Side-chain changes in a minibinder against V-type ATP synthase subunit F

The target is V-type ATP synthase subunit F from a Thermoprotei archaeon.

Target sequence: MNIIAVGKGHAVESLKLLGFDVCKVRELSEEEAMKVCEKALEAKAIVIEEEVYKAFKHKINPVTSGMKNPPVLIVVPSIEIRETSRLKELYSLLSQAVGVKLRWVK

Starting binder sequence: SNYPATQIAINGAKEAKRQAEVAIIIAEKVPSKKLEKLKKKLEDRIKINEDAIEELEANPDAKIELLEEALEKIKKTELVVIKAILQAMKELQ

Here is the predicted structure of the unmutated complex.
């Protein structure tokens, strides 16, 4: 499986030791976002730091949703969290589709 | 009609299952008793998400309660995924 890791920090770089391709992001620019999108076209999974995802999601999500076999996108925070960015997006989509706010279950 | 919401929930549960499968691949590459335990939890979460998908597919106009149950199962799965990946990165340092 072609897994790419995307991030600014050394923690994401450690995944290179497992043989994964790593896309180090030095700045949150459009040029860097395009490089990530190019890598995403050939990936089966993307492990991405939350800060980078939030900055680049408006470029990444349209590109991957148009793919025949989009990569699995895993957004990792720097600290333990109670919910992920992907889960917040899902909650918003579900609540909008139902027409009421869904109860957040503990 | 909750047809679109049910499909969104199905897609979310499928995504969480795929995330858990990736996390297992990562965890298997790092020799660790903590990651062996997390791998077993990920395997359990995959089965739970598979069951949630089957239930949603059988109820394509799912009531809000079923959608909320699915969201909780997705949430729990994604949190174990994150914990496993963060643990692997921690041990590689």
């Amino acid at each position: 499986m072609n897994i790419i890791a995307v991030g600014k920090g050394h923690a994401v770089e450690s995944l290179k030791l497992l043989g994964f391709d790593v896309c180090k992001v030095r700045e949150l620019s459009e040029e860097e976002a395009m490089k990530v999108c190019e890598k995403a076209l050939e990936a089966k999974a993307i492990v991405i730091e939350e800060e980078v995802y939030k900055a680049f999601k408006h470029k990444i999500n349209p590109v991957t949703s148009g793919m025949k076999n989009p990569p699995v996108l895993i957004v990792v925070p720097s600290i333990e969290i109670r919910e992920t960015s992907r889960l917040k997006e899902l909650y918003s989509l579900l609540s909008q589709a139902v027409g009421v706010k869904l109860r957040w279950v503990k | 009609s909750n047809y679109p919401a049910t499909q969104i929930a199905i897609n979310g549960a499928k995504e969480a299952k795929r995330q858990a499968e990736v996390a297992i691949i990562i965890a298997e590459k790092v020799p660790s008793k903590k990651l062996e335990k997390l791998k077993k939890k990920l395997e359990d979460r995959i089965k739970i998400n598979e069951d949630a998908i089957e239930e949603l597919e059988a109820n394509p106009d799912a009531k809000i309660e079923l959608l909320e149950e699915a969201l909780e199962k997705i949430k729990k799965t994604e949190l174990v995924v994150i914990k496993a990946i963060l643990q692997a990165m921690k041990e590689l340092q």

None of these binders has been made or assayed; all structures and binding effects are predictions.

The first mutant carries L71I, in helix 3 of the binder, and its predicted effect is neutral. Leucine lies against target L90, Y91, L94 and W104. Isoleucine keeps Y91 and L94 and trades the others for L87, so either isomer seems to suit this hydrophobic patch. The starting binder remains the parent sequence, which is replaced only when a mutant outperforms it.

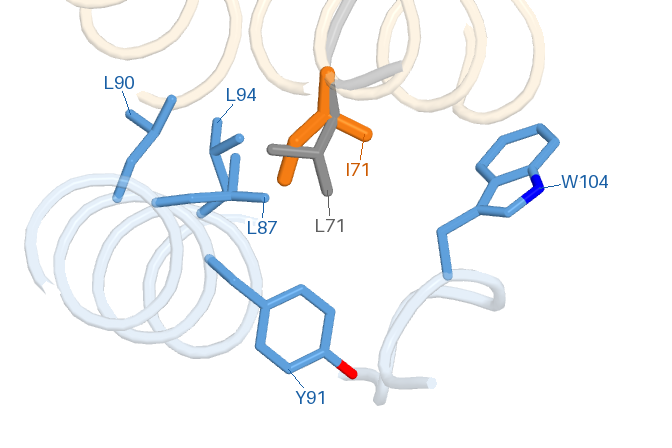
L71I beside target L87, L90, Y91, L94 and W104, with the old side chain in gray, the new one in orange and target residues in blue. Only one of the repeated predictions is pictured each time, with dashes for its possible hydrogen bonds; the text follows the consensus of the predictions, so the two can differ.

R18E, in helix 1, gives neither a predicted gain nor a loss. Arginine donates a hydrogen bond to the backbone of target P70 and rests against V72. Glutamate keeps only the V72 contact, while binder K75 picks up target V105 and K106. The hydrogen bond to P70 appears dispensable.

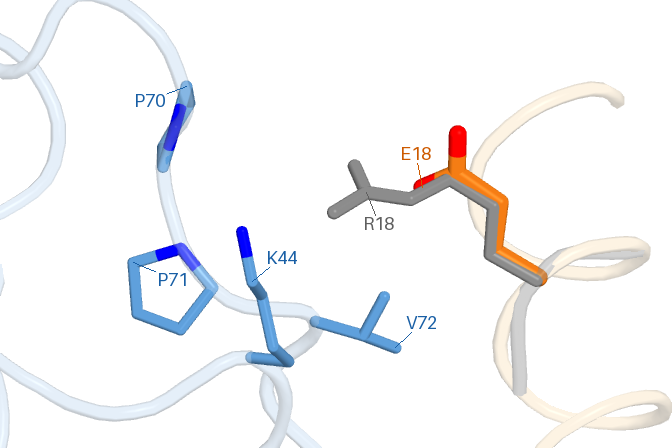
R18E with target K44, P70, P71 and V72.

With Q93E, at the binder's C-terminus, predicted binding is unchanged. Glutamine grazes target H10 and A11, and glutamate grazes only A11. The added charge finds no partner.

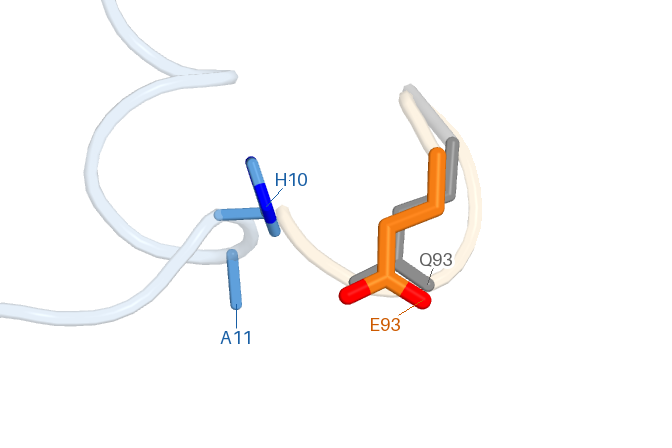
Q93E with target H10 and A11.

The helix 3 mutant M89I matches the parent sequence in silico. Methionine reaches target A11, V12 and L15, whereas the shorter isoleucine misses V12. Covering A11 and L15 may be enough, although contacts also shift elsewhere.

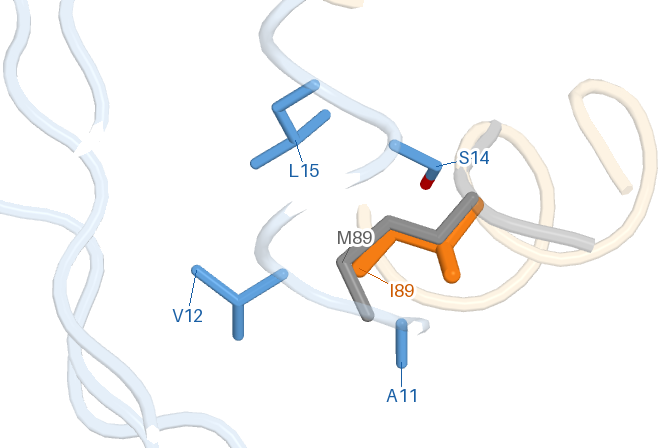
M89I with target A11, V12, S14 and L15.

For L86I, a turn earlier in that helix, the predicted effect is neutral. Leucine only brushes target P77, and isoleucine settles against V76. This firmer nonpolar contact brings no evident benefit.

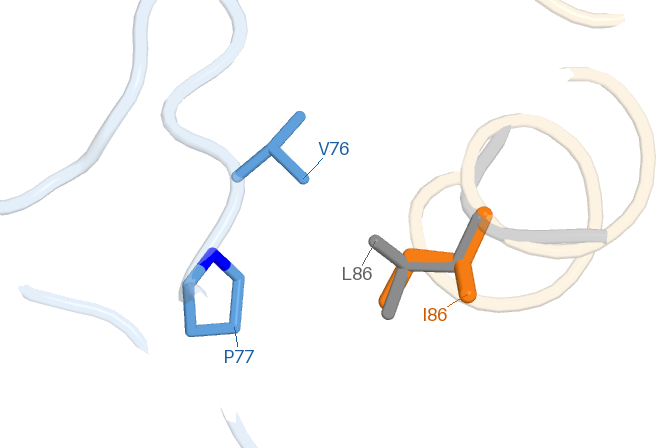
L86I with target V76 and P77.

I64R, early in helix 3, leaves predicted binding where it was. Isoleucine touches target V98, while arginine extends to V100 and L102. Its long aliphatic stem can plausibly stand in for a hydrophobic side chain.

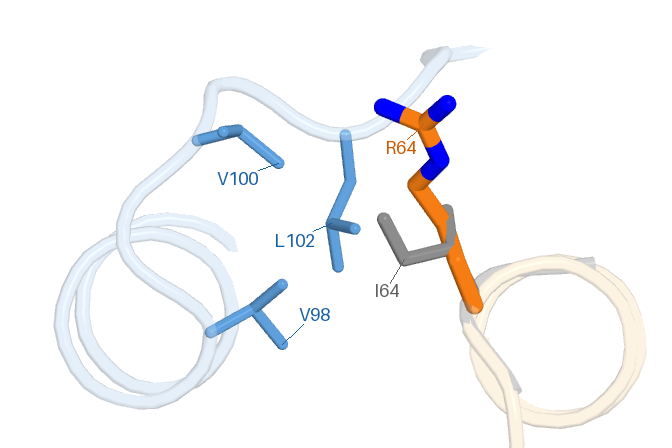
I64R with target V98, V100 and L102.

The R18K mutant performs like the parent sequence in silico. Lysine preserves the charge and the contact with target V72, but not the hydrogen bond to P70. As with glutamate, losing that bond has no apparent cost.

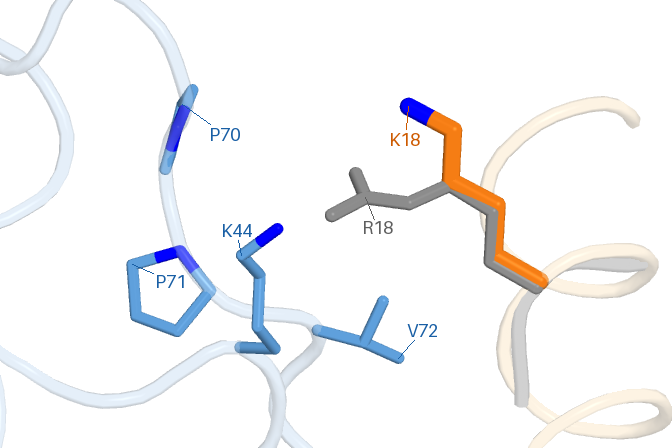
R18K with target K44, P70, P71 and V72.

I8V, in helix 1, has a neutral predicted effect. Both side chains meet target L93 and L94, so the methyl group removed seems to contribute little.

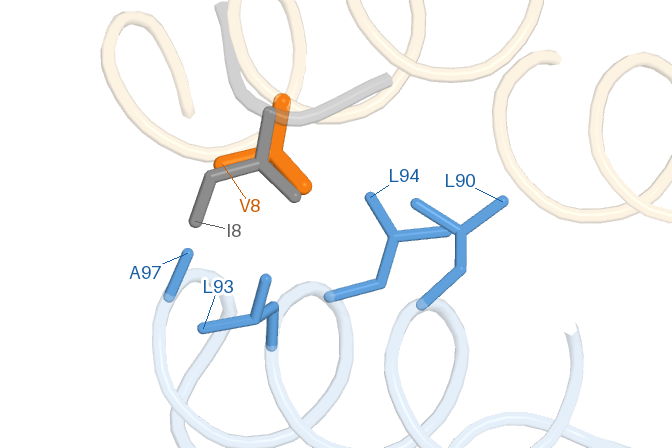
I8V with target L90, L93, L94 and A97.

No predicted gain or loss follows from I64M. Like arginine, methionine exchanges target V98 for V100 and L102, suggesting that this nonpolar stretch can be met in more than one way.

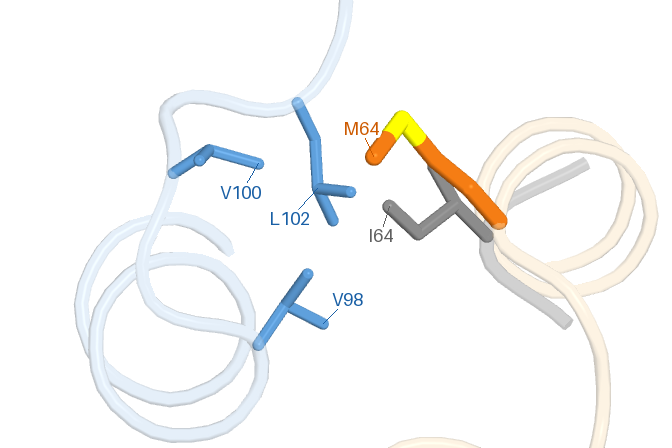
I64M with target V98, V100 and L102.

K29L, at the end of helix 1, is level with the parent sequence in silico. Lysine already lies against target L18 and F20, presumably through its methylene groups, and leucine takes over the same partners. A more hydrophobic side chain thus covers nothing new.

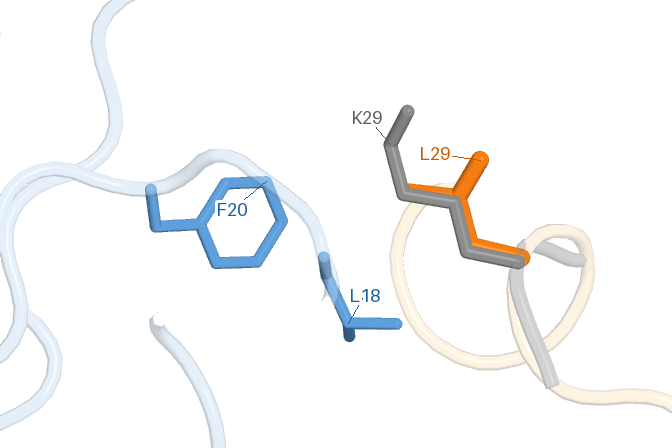
K29L with target L18 and F20.

E78D, in helix 3, outperforms the parent sequence in silico. Glutamate forms a hydrogen bond with target T84, and aspartate keeps it while adding a salt bridge to R86. Target R86 also gains a hydrogen bond to the backbone of binder G12 and close contact with binder E15. The shorter acid probably holds the arginine where both binder helices can engage it. Some contacts lapse, including the bond from binder R18 to target P70. This mutant becomes the parent sequence.

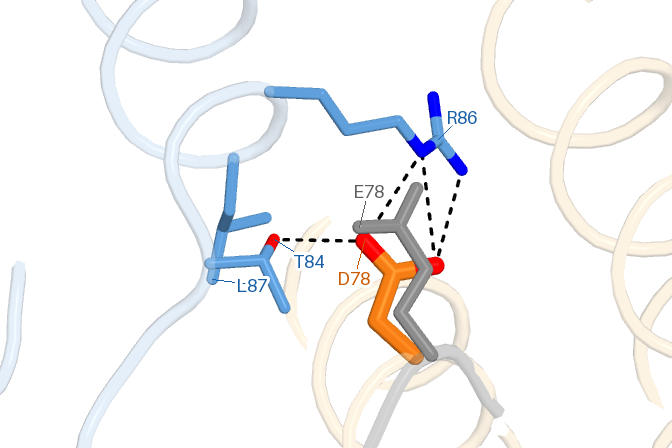
E78D with target T84, R86 and L87.

On this background, R18F gives a predicted loss. Arginine now touches only target V72, while phenylalanine meets M1, K44 and V72. However, binder V22 loses target V72, binder V81 loses target I74, and binder L92 loses target L17. Despite new contacts for binder E15 and V22, the rigid ring may disturb the seating of the helices in a way that flexible side chains do not. The change is dropped.

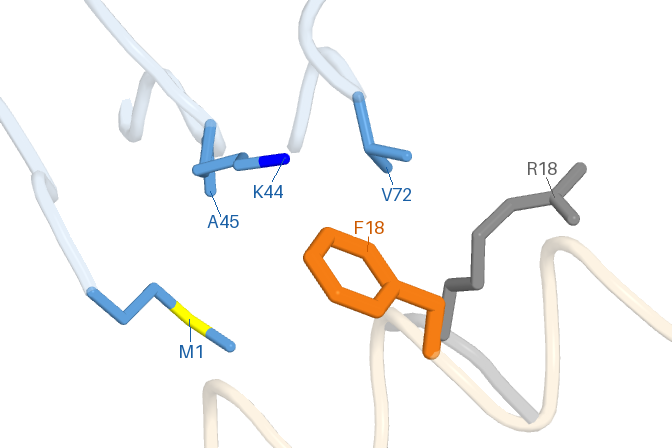
R18F with target M1, K44, A45 and V72.

The predicted effect of P4L, near the start of helix 1, is neutral. Proline has no persistent partner, and leucine reaches target A97. So small a contact at the edge of the interface seems to matter little.

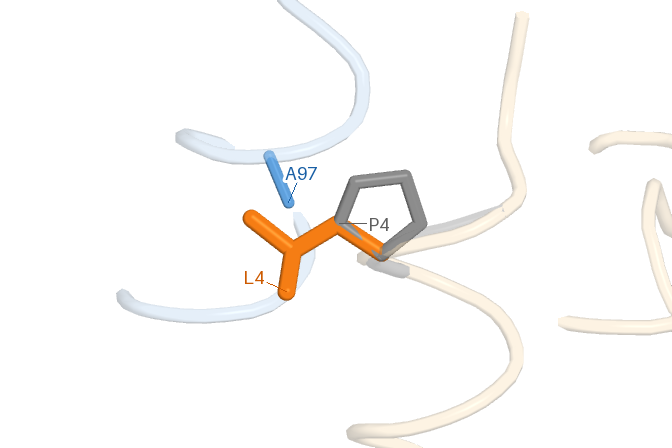
P4L with target A97.

R18K, now combined with D78, neither outperforms nor underperforms in silico. Arginine and lysine both lean on target V72, and with the P70 bond already absent there is little to distinguish them.

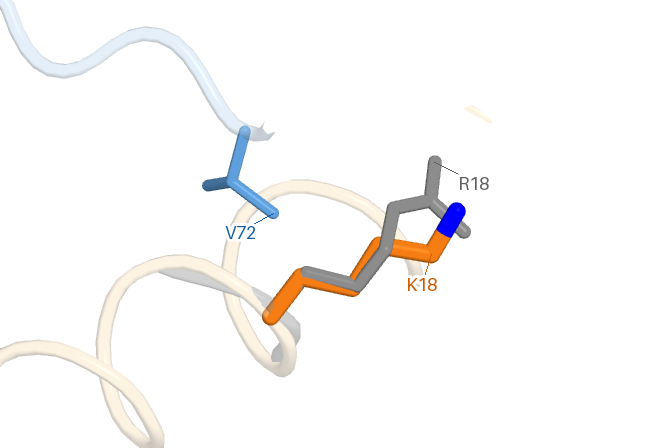
R18K with target V72.

Q93R makes no difference to predicted binding. Glutamine rests against target A11 in this parent sequence, and arginine only skims it. The binder's terminus appears indifferent to either charge.

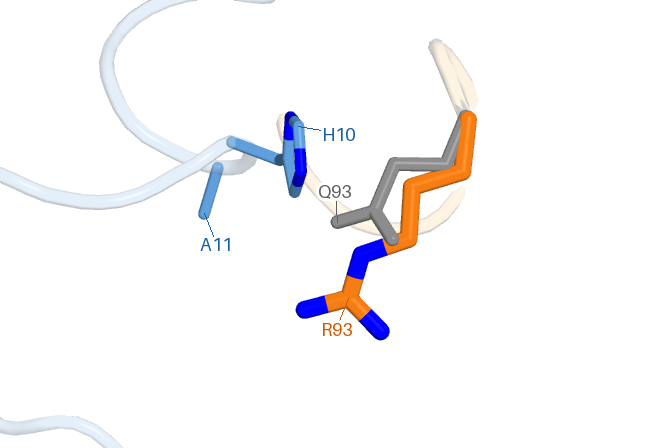
Q93R with target H10 and A11.

L79Y, in helix 3, brings a predicted gain. Leucine contacts I81 and R82 in a target loop. Tyrosine retains both, extends to E80 and forms a hydrogen bond with it. Binder K83 also meets target E80, and binder D78 draws against R86 while giving up its bond to T84. A broad ring with a polar tip probably suits a loop that mixes nonpolar and charged residues. The mutant, carrying E78D and L79Y, becomes the parent sequence.

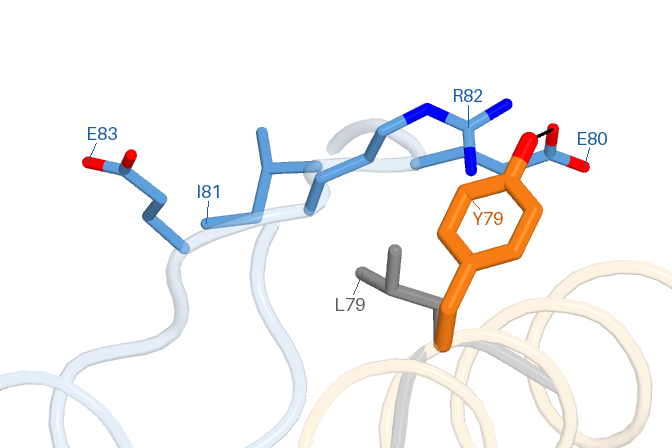
L79Y with target E80, I81, R82 and E83.

For I64K, the predicted effect is strongly negative. Lysine leaves target V98 and touches only L102, missing the V100 contact that arginine and methionine made. Farther along helix 3, binder D78, K83 and L86 lose close contacts with target R86, E80 and V76, respectively, though a few others form. Poorer coverage of the nonpolar stretch may contribute, but the contacts do not fully explain so large a loss. Charge alone is an unlikely cause, since arginine was tolerated, albeit in an earlier parent sequence. I64 is retained.

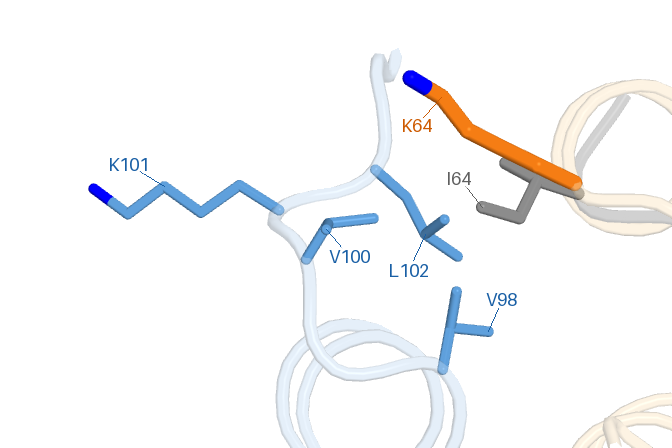
I64K with target V98, V100, K101 and L102.

The best design overall carries E78D and L79Y. It outperforms the starting binder in silico by a wide margin, and its interface is predicted with confidence.

Final binder sequence: SNYPATQIAINGAKEAKRQAEVAIIIAEKVPSKKLEKLKKKLEDRIKINEDAIEELEANPDAKIELLEEALEKIKKTDYVVIKAILQAMKELQ

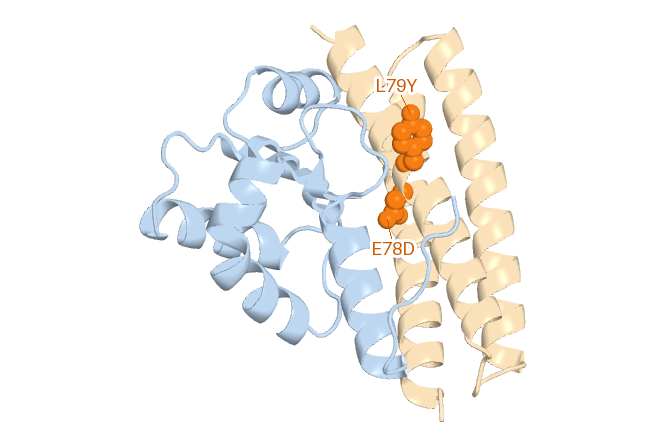
The final complex, with the target in pale blue, the binder in pale orange and the side chains that differ from the start as orange spheres.

The predictions favor a binder that covers this target's extended hydrophobic surface with helices 1 and 3. Binder I8, L71 and I74 meet the target helix bearing L90 to L94. Binder Q19, V22, V81, I82 and I85 cover the strand from target V72 to V76, with Q19 hydrogen bonding to its backbone. Binder I26, K29, M89 and L92 meet the region from target A11 to F20, and binder E68 bonds to the backbone of target R103. Many of these positions were never varied, so their roles rest on the modelled contacts. At binder positions 8, 71, 86 and 89, a similar aliphatic side chain serves about equally well.

The predicted gains come from the target's charged segment between E80 and R86. They favor a short acid at binder position 78, paired with target R86, and a tyrosine at position 79 that can both cover the loop and hydrogen bond to target E80. The changes tried at binder positions 4, 29 and 93 offer little. The predictions favor keeping a flexible polar side chain at position 18 and isoleucine at 64, avoiding phenylalanine at the former and especially lysine at the latter.